Side-chain changes in a minibinder against an AB hydrolase-1 domain-containing protein

The target is an AB hydrolase-1 domain-containing protein, with this sequence: MAPTTQITIPVDDVTLPGDLTVPDDPRGLVVFAHGSGSSRKSPRNQFVAEQLVDRGLATLLFDLLTEAEDRDRDNRFDIDLLTDRLLAATEHVEGRDDVGDLPVGYFGSSTGAAAALRAAGRRPERIGAVVSRGGRVDMAADAFDAVAAPTRLVVGGADTQVLTWNRDAAQDLACETEVTVVEGAGHLFEGEGELEAVAEYAAEWFVEHLTSA

The starting design is a 75-residue minibinder: SLEARIKKIAIMIVEENGYKAQYPITKPLIDRISEEALDYLKENGIIPEDEPDDGVIWDVIIVMVLEELRRRKRQ

This is the structural model for those sequences.
Amino acid sequence: MAPTTQITIPVDDVTLPGDLTVPDDPRGLVVFAHGSGSSRKSPRNQFVAEQLVDRGLATLLFDLLTEAEDRDRDNRFDIDLLTDRLLAATEHVEGRDDVGDLPVGYFGSSTGAAAALRAAGRRPERIGAVVSRGGRVDMAADAFDAVAAPTRLVVGGADTQVLTWNRDAAQDLACETEVTVVEGAGHLFEGEGELEAVAEYAAEWFVEHLTSA
Amino acid sequence: SLEARIKKIAIMIVEENGYKAQYPITKPLIDRISEEALDYLKENGIIPEDEPDDGVIWDVIIVMVLEELRRRKRQ
Repeated sequence: MAPTTQITIPVDDVTLPGDLTVPDDPRGLVVFAHGSGSSRKSPRNQFVAEQLVDRGLATLLFDLLTEAEDRDRDNRFDIDLLTDRLLAATEHVEGRDDVGDLPVGYFGSSTGAAAALRAAGRRPERIGAVVSRGGRVDMAADAFDAVAAPTRLVVGGADTQVLTWNRDAAQDLACETEVTVVEGAGHLFEGEGELEAVAEYAAEWFVEHLTSA
Repeated sequence: SLEARIKKIAIMIVEENGYKAQYPITKPLIDRISEEALDYLKENGIIPEDEPDDGVIWDVIIVMVLEELRRRKRQ
């Protein structure tokens, strides 16, 4: 089992908790951007992160908002704030000896996917890949021209409105983009094998794009 | 499934709001109905008050409210 270290990420006048897991000889680092009202403790994100670690990827799950900030719903949907928080986490881990030189990718869900795309667009030379799970990527449309990172949009086939939004985004994103459909899945990926498929599609994308340097 | 239970509640809350087909479907309308649905889910113990993934739950609610509003607009 790869060890997990609890870290704190200073940003402005707050600190954000994070869980950093580093396997032996990591080939890259995936920073998770959780969805609105979620946290570093998301069971779905923790499951995906475990699968990435098994593939030799370090993972960071952290809180985009403090507990106090998260109680205000306006903060949960403030994509610019979430983007700044993701960029601060990225900058923090760049300063670490254990992961600072690794290629970096983002895994985002829901509003976190919008923040991930926006952040990748602000650091196009640094972010090597993005994976979105059921992403509200429609909320980042004004950043699409700036995203250089190869991007995989994983969406449930029964999650029809989100699928439409993600297919529209794929037409407008400037980067290499793939829409990957998990047939029969809703937004929560509750069915047998559905979250496992998300994790496999994410791992394939990050292994391909973060380790080919 | 939780998504099926959320869909039932979203339909109920849209019905209680009295939406009429001549009204435009706007973001403030969707958000207001969705907030009522989320409150109902928490108040009735369908999801915990401190649900750690209620932001993902919010996406489910938003989509189901939007779909029901569209269905009623087409009638």

The site is built largely from target loops, including Gly35 to Ser42, Ser110 and Gly186 to Glu190. It is rich in arginines, among them Arg44, Arg73, Arg76, Arg133 and Arg136, while Phe77 and Leu188 supply nonpolar surface. The starting binder meets it with the beginning of helix 1, with helix 3 and with the loop just before that helix. All structures and outcomes here are computed, not measured, so how a candidate scores reflects only its predicted interface.

1. The first candidate carries E3N, in binder helix 1. Glu3 lies against target Gly186, His187 and Leu188 and hydrogen bonds to the backbone of the last two, although it also sits near the negatively charged target Glu190. The candidate scores far below the starting design. The prediction finds no reliable placement for it, so there are no new contacts to inspect. Asparagine is shorter and uncharged, and it may be unable to reach those backbone groups.

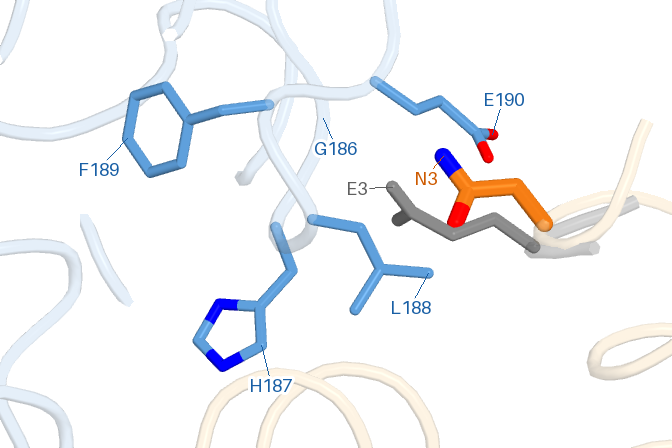
E3N beside target residues Gly186 to Glu190, with the old side chain in gray, the new one in orange and the target's residues in blue. In every panel, a dashed line is a polar contact in that particular model; the text counts only contacts that most of the models share.

2. E3V replaces the same glutamate, with its packing and hydrogen bonds along the target's His187 loop, by a small nonpolar residue. This also scores far below the start. Again the binding mode is uncertain. A valine side chain cannot form hydrogen bonds, and its branched shape is less suited to a helix, so either property could contribute.

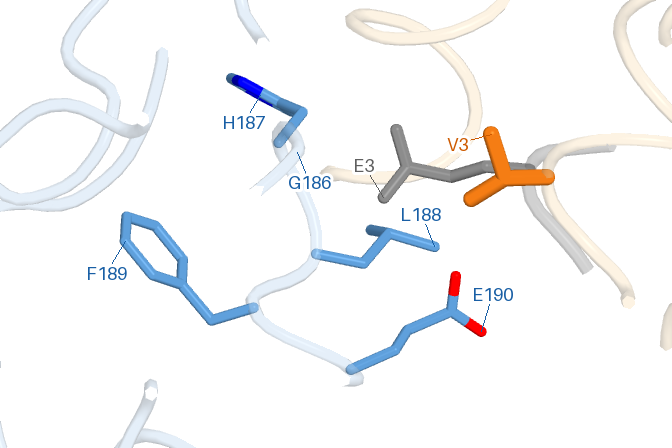
E3V laid onto the earlier design's pose, with target residues Gly186 to Glu190.

3. V56D puts a negative charge in binder helix 3, where Val56 rests against target Leu188. The result scores far above the start and becomes the best design so far, so V56D is carried forward. Asp56 lies against target Arg44 and forms salt bridges with both Arg44 and Arg133. The likely explanation is that valine leaves two nearby positive charges unused, and pairing with them is worth much more than one small hydrophobic contact.

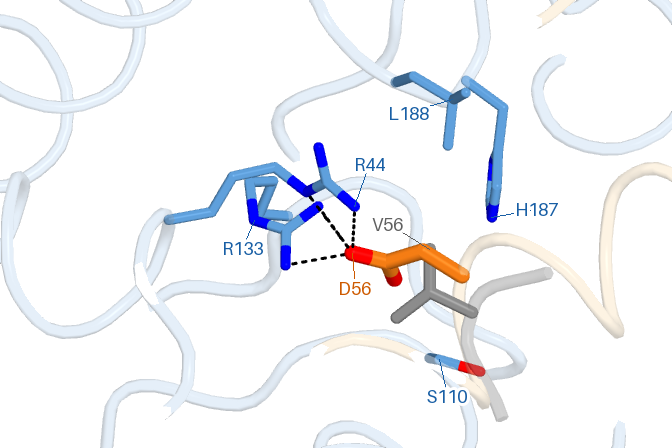
V56D among target Arg44, Ser110, Arg133, His187 and Leu188.

4. I6P changes a helix 1 isoleucine that only grazes target Leu188. The candidate scores far below the best design so far. No dependable complex emerges from the prediction. Proline lacks the backbone NH that a helix uses for hydrogen bonding, so it probably distorts the segment that presents binder Leu2 and Glu3 to the target.

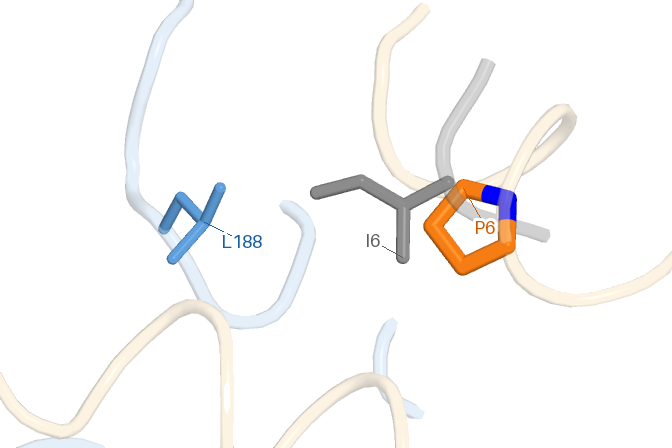
I6P next to target Leu188.

5. D53W sits in the binder loop before helix 3. Asp53 hydrogen bonds to target Ser38, Ser42 and the backbone of Arg44, and forms a salt bridge with that arginine. With tryptophan here, the design scores below the best so far. Trp53 lies against target Gly37 and makes main-chain hydrogen bonds with Gly37 and Ser38. Its neighbors adjust too: binder Asp54 now pairs with target Arg44, while binder Pro52 loses its contacts with target Ser38 and Pro43. The rearrangement apparently fails to make up for the aspartate's polar network.

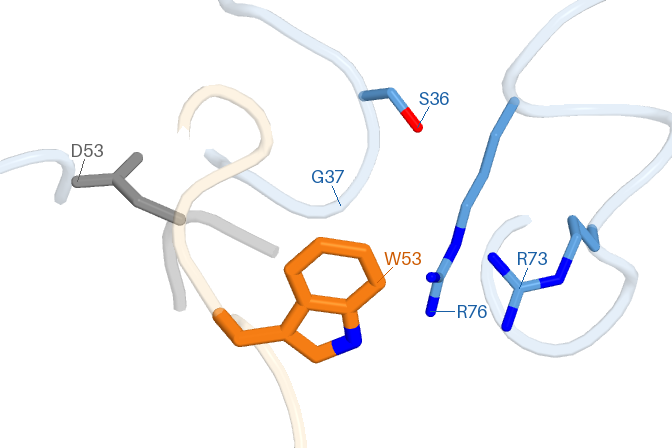
D53W with the old binder laid onto the new pose, near target Ser36, Gly37, Arg73 and Arg76.

6. D59T alters a helix 3 aspartate that hydrogen bonds to target Ser110 and His187, touches His187 and Arg136, and forms a salt bridge with Arg136. It scores below the best design so far. Thr59 still fits against Arg136 and His187, but makes neither the hydrogen bonds nor the salt bridge. Binder Gly55 and Asp56 pick up hydrogen bonds to target Ser110 and His187, respectively, which may cushion the loss.

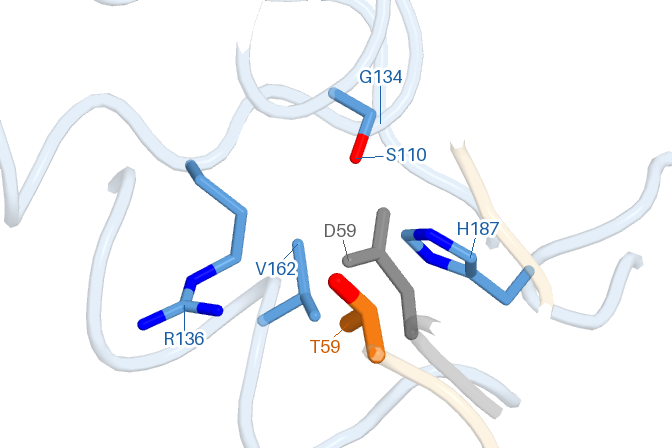
D59T with target Ser110, Gly134, Arg136, Val162 and His187.

7. D59W places a large aromatic ring where Asp59 meets target Ser110, Arg136 and His187. This candidate scores far below the best design so far. Its position on the target is too uncertain to interpret. Most likely tryptophan is too bulky for this polar space, on top of lacking the carboxylate.

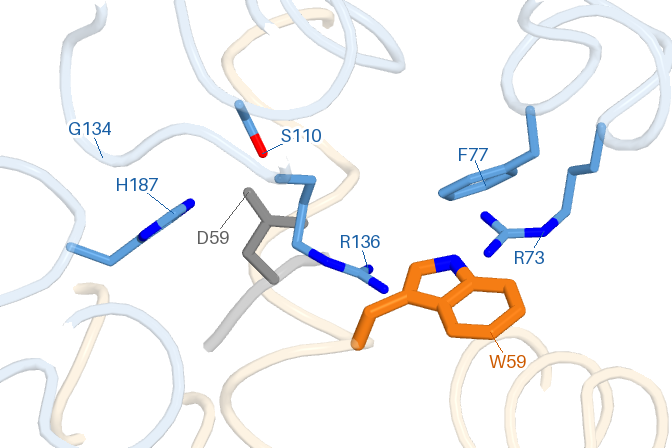
D59W shown with target Arg73, Phe77, Ser110, Gly134, Arg136 and His187.

8. D59E keeps the charge of Asp59, the partner of target Ser110, Arg136 and His187, and lengthens the side chain by one carbon. It scores far below the best design so far. Glu59 retains the packing and the Arg136 salt bridge but loses both hydrogen bonds. Since the small, neutral threonine costs less, size and geometry seem to matter more here than charge alone.

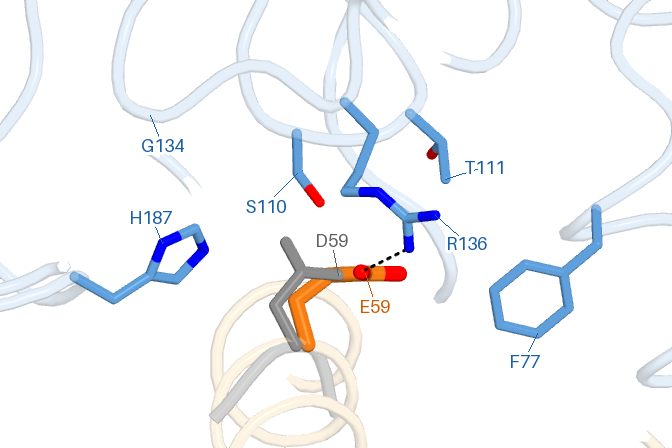
D59E surrounded by target Phe77, Ser110, Thr111, Gly134, Arg136 and His187.

9. I6Y returns to binder Ile6, whose only contact with the target is a light one at Leu188. The tyrosine version scores far below the best design so far. The prediction does not settle on a bound arrangement, and losing so slight a contact hardly explains the drop. Tyrosine is not a helix breaker like proline, so the two results suggest that Ile6 helps hold the binder's own structure in shape.

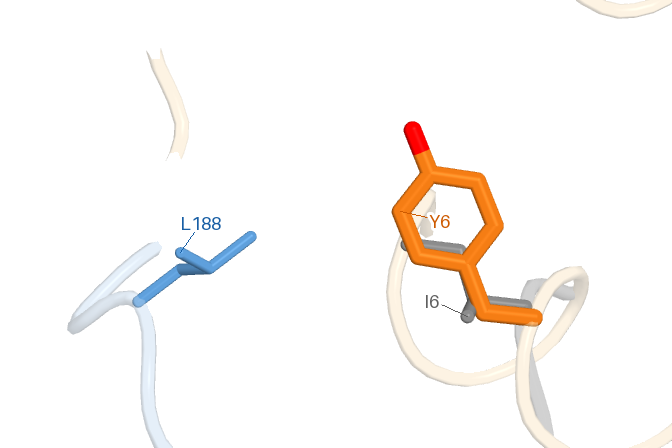
I6Y next to target Leu188.

10. E3N is now made in the design that contains Asp56. Here Glu3 has the same packing and hydrogen bonds along target Gly186 to Leu188, and lies near two target acids, Asp159 and Glu190. The candidate scores far below the best design so far. Asn3 keeps only a hydrogen bond from its backbone to Glu190, and binder Val63 loses contact with target Trp165. Any relief from charge repulsion appears small beside the loss of the glutamate's hold on the loop.

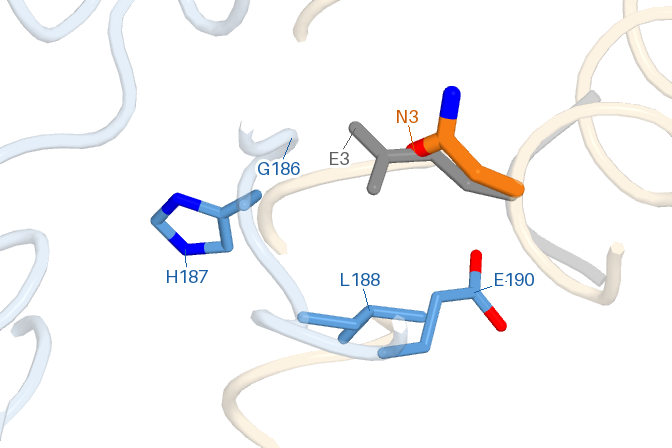
E3N with target Gly186, His187, Leu188 and Glu190.

11. W58L shrinks a helix 3 tryptophan that leans on target Arg73 and Phe77. The mutation scores below the best design so far. Leu58 reaches only Phe77. Elsewhere, binder Asp53 no longer packs against target Arg44, and the salt bridge from binder Asp54 to target Arg76 disappears. The broad indole ring probably spans both of its partners and steadies the nearby interface in a way that leucine cannot.

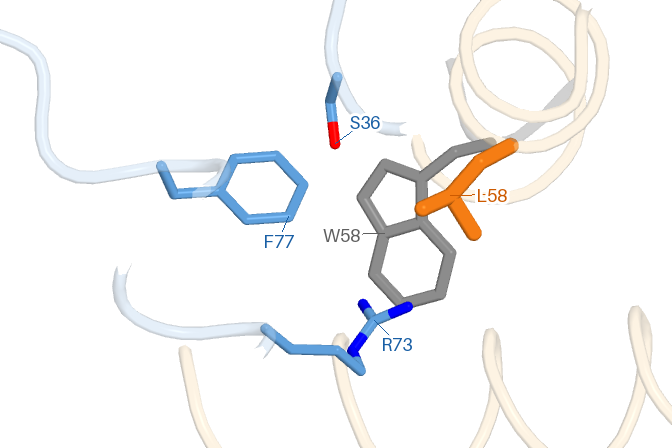
W58L near target Ser36, Arg73 and Phe77.

12. E3Y swaps the glutamate that bonds to the backbone of target His187 and Leu188 for a long aromatic residue with a hydroxyl group. Against the best design so far, it scores far below. Tyr3 still touches target Gly186 and His187 and finds a hydrogen bond to the backbone of Ala158, but the original pair of bonds and the Leu188 contact are gone. Binder Asp53 and Asp56 also stop packing against target Arg44. Together with asparagine and valine, this suggests that the position needs both glutamate's reach and its ability to accept hydrogen bonds from adjacent backbone NH groups.

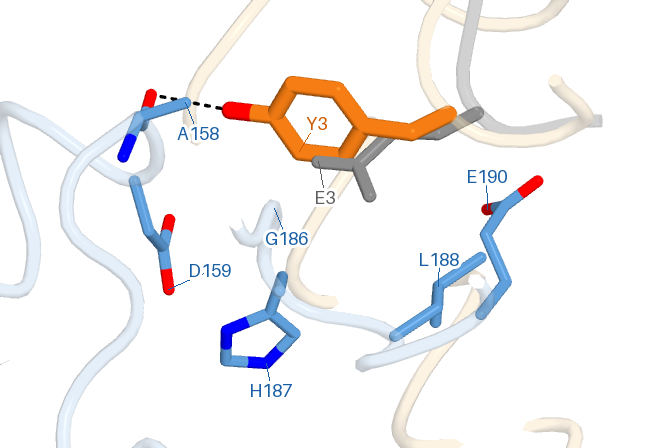
E3Y with target Ala158, Asp159, Gly186, His187, Leu188 and Glu190.

13. D56E lengthens the binder aspartate that lies against target Arg44 and pairs with Arg44 and Arg133. The longer acid scores below the best design so far. Glu56 keeps both salt bridges but loses the close packing with Arg44. A negative charge suits this spot, and aspartate seems to deliver it with a snugger fit.

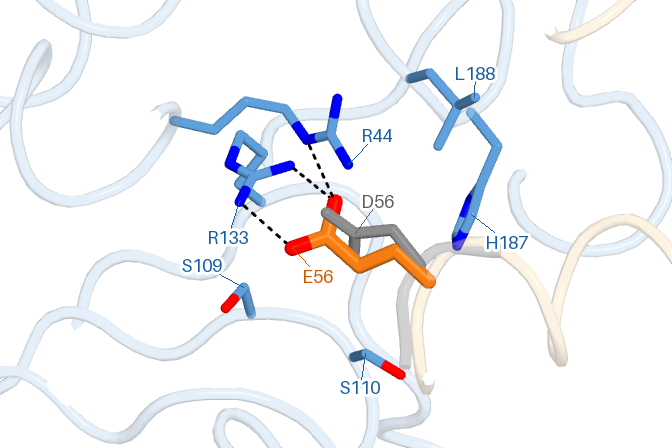
D56E among target Arg44, Ser109, Ser110, Arg133, His187 and Leu188.

14. I57L exchanges a helix 3 isoleucine, in contact with target Leu188, for its isomer. The candidate scores below the best design so far. Leu57 touches the same residue and nothing else changes in the contacts, so they do not explain the result. The different branching may affect finer packing.

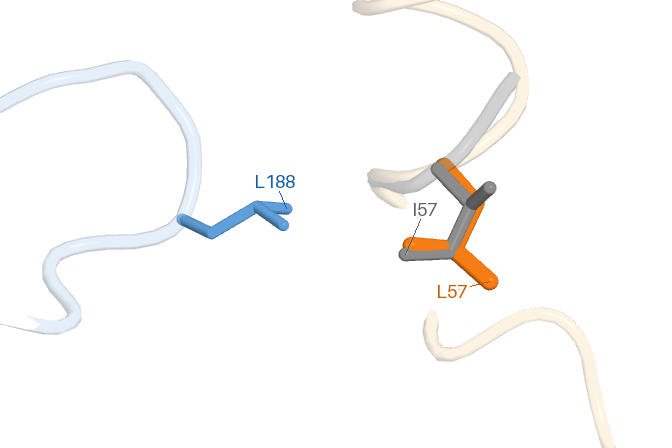
I57L beside target Leu188.

15. D54Q removes a charge at the start of binder helix 3, where Asp54 touches target Gly37 and forms a salt bridge with Arg76. It scores above the best design so far and is kept. Gln54 gives up the salt bridge but stays against Gly37, and the backbones of binder Gln54 and Gly55 now hydrogen bond to target Ser38, taking over from Pro52 and Asp53. Binder Asp53 also gains contact with target Pro43. The benefit may come from better seating against this loop, or from less crowding of negative charge between binder Asp53 and Asp56.

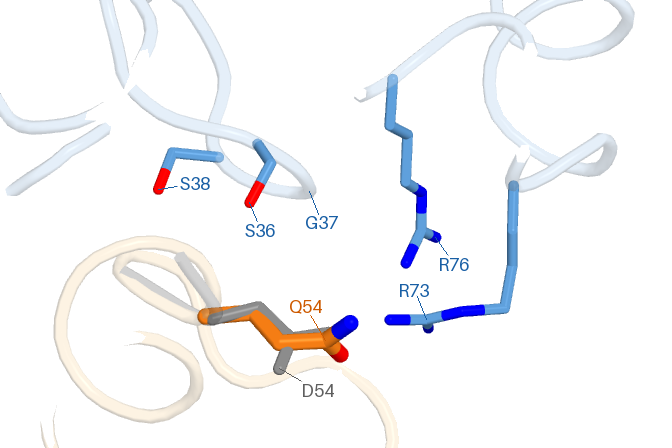
D54Q with target Ser36, Gly37, Ser38, Arg73 and Arg76.

The best design overall is V56D+D54Q, which scores far above the start and has a confidently predicted interface: SLEARIKKIAIMIVEENGYKAQYPITKPLIDRISEEALDYLKENGIIPEDEPDQGDIWDVIIVMVLEELRRRKRQ

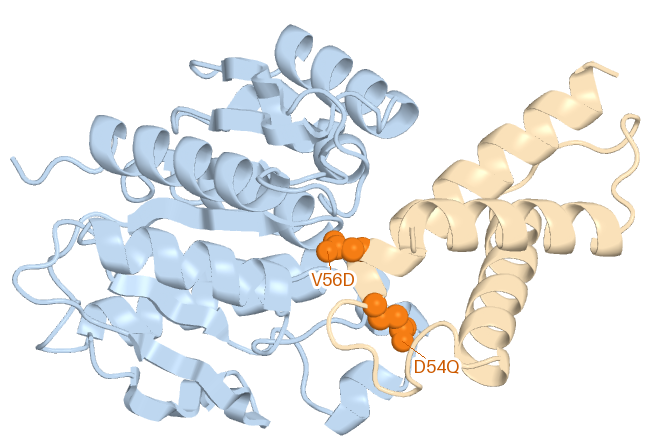
The whole final complex, with the target in pale blue, the binder in pale orange and the side chains from V56D+D54Q as orange spheres.

Against this target, the predictions favor precisely placed acidic side chains. Binder position 56 does best with aspartate, which pairs with target Arg44 and Arg133. Binder Asp53 engages target Ser42 and Arg44, and binder Asp59 hydrogen bonds to target Ser110 and His187. Binder position 3 calls for the longer glutamate to reach the backbone of target His187 and Leu188. An acid is not preferred everywhere, since neutral glutamine scores above aspartate at binder position 54.

Around these polar contacts, the predictions favor a broad aromatic at binder position 58, against target Arg73 and Phe77, and isoleucine at binder positions 6 and 57, near target Leu188. They disfavor lengthening the aspartates at 56 or 59, removing the carboxylates at 3, 53 or 59, and putting proline or tyrosine at 6. Even swaps that look conservative, such as aspartate to glutamate or isoleucine to leucine, can weaken predicted binding at this site.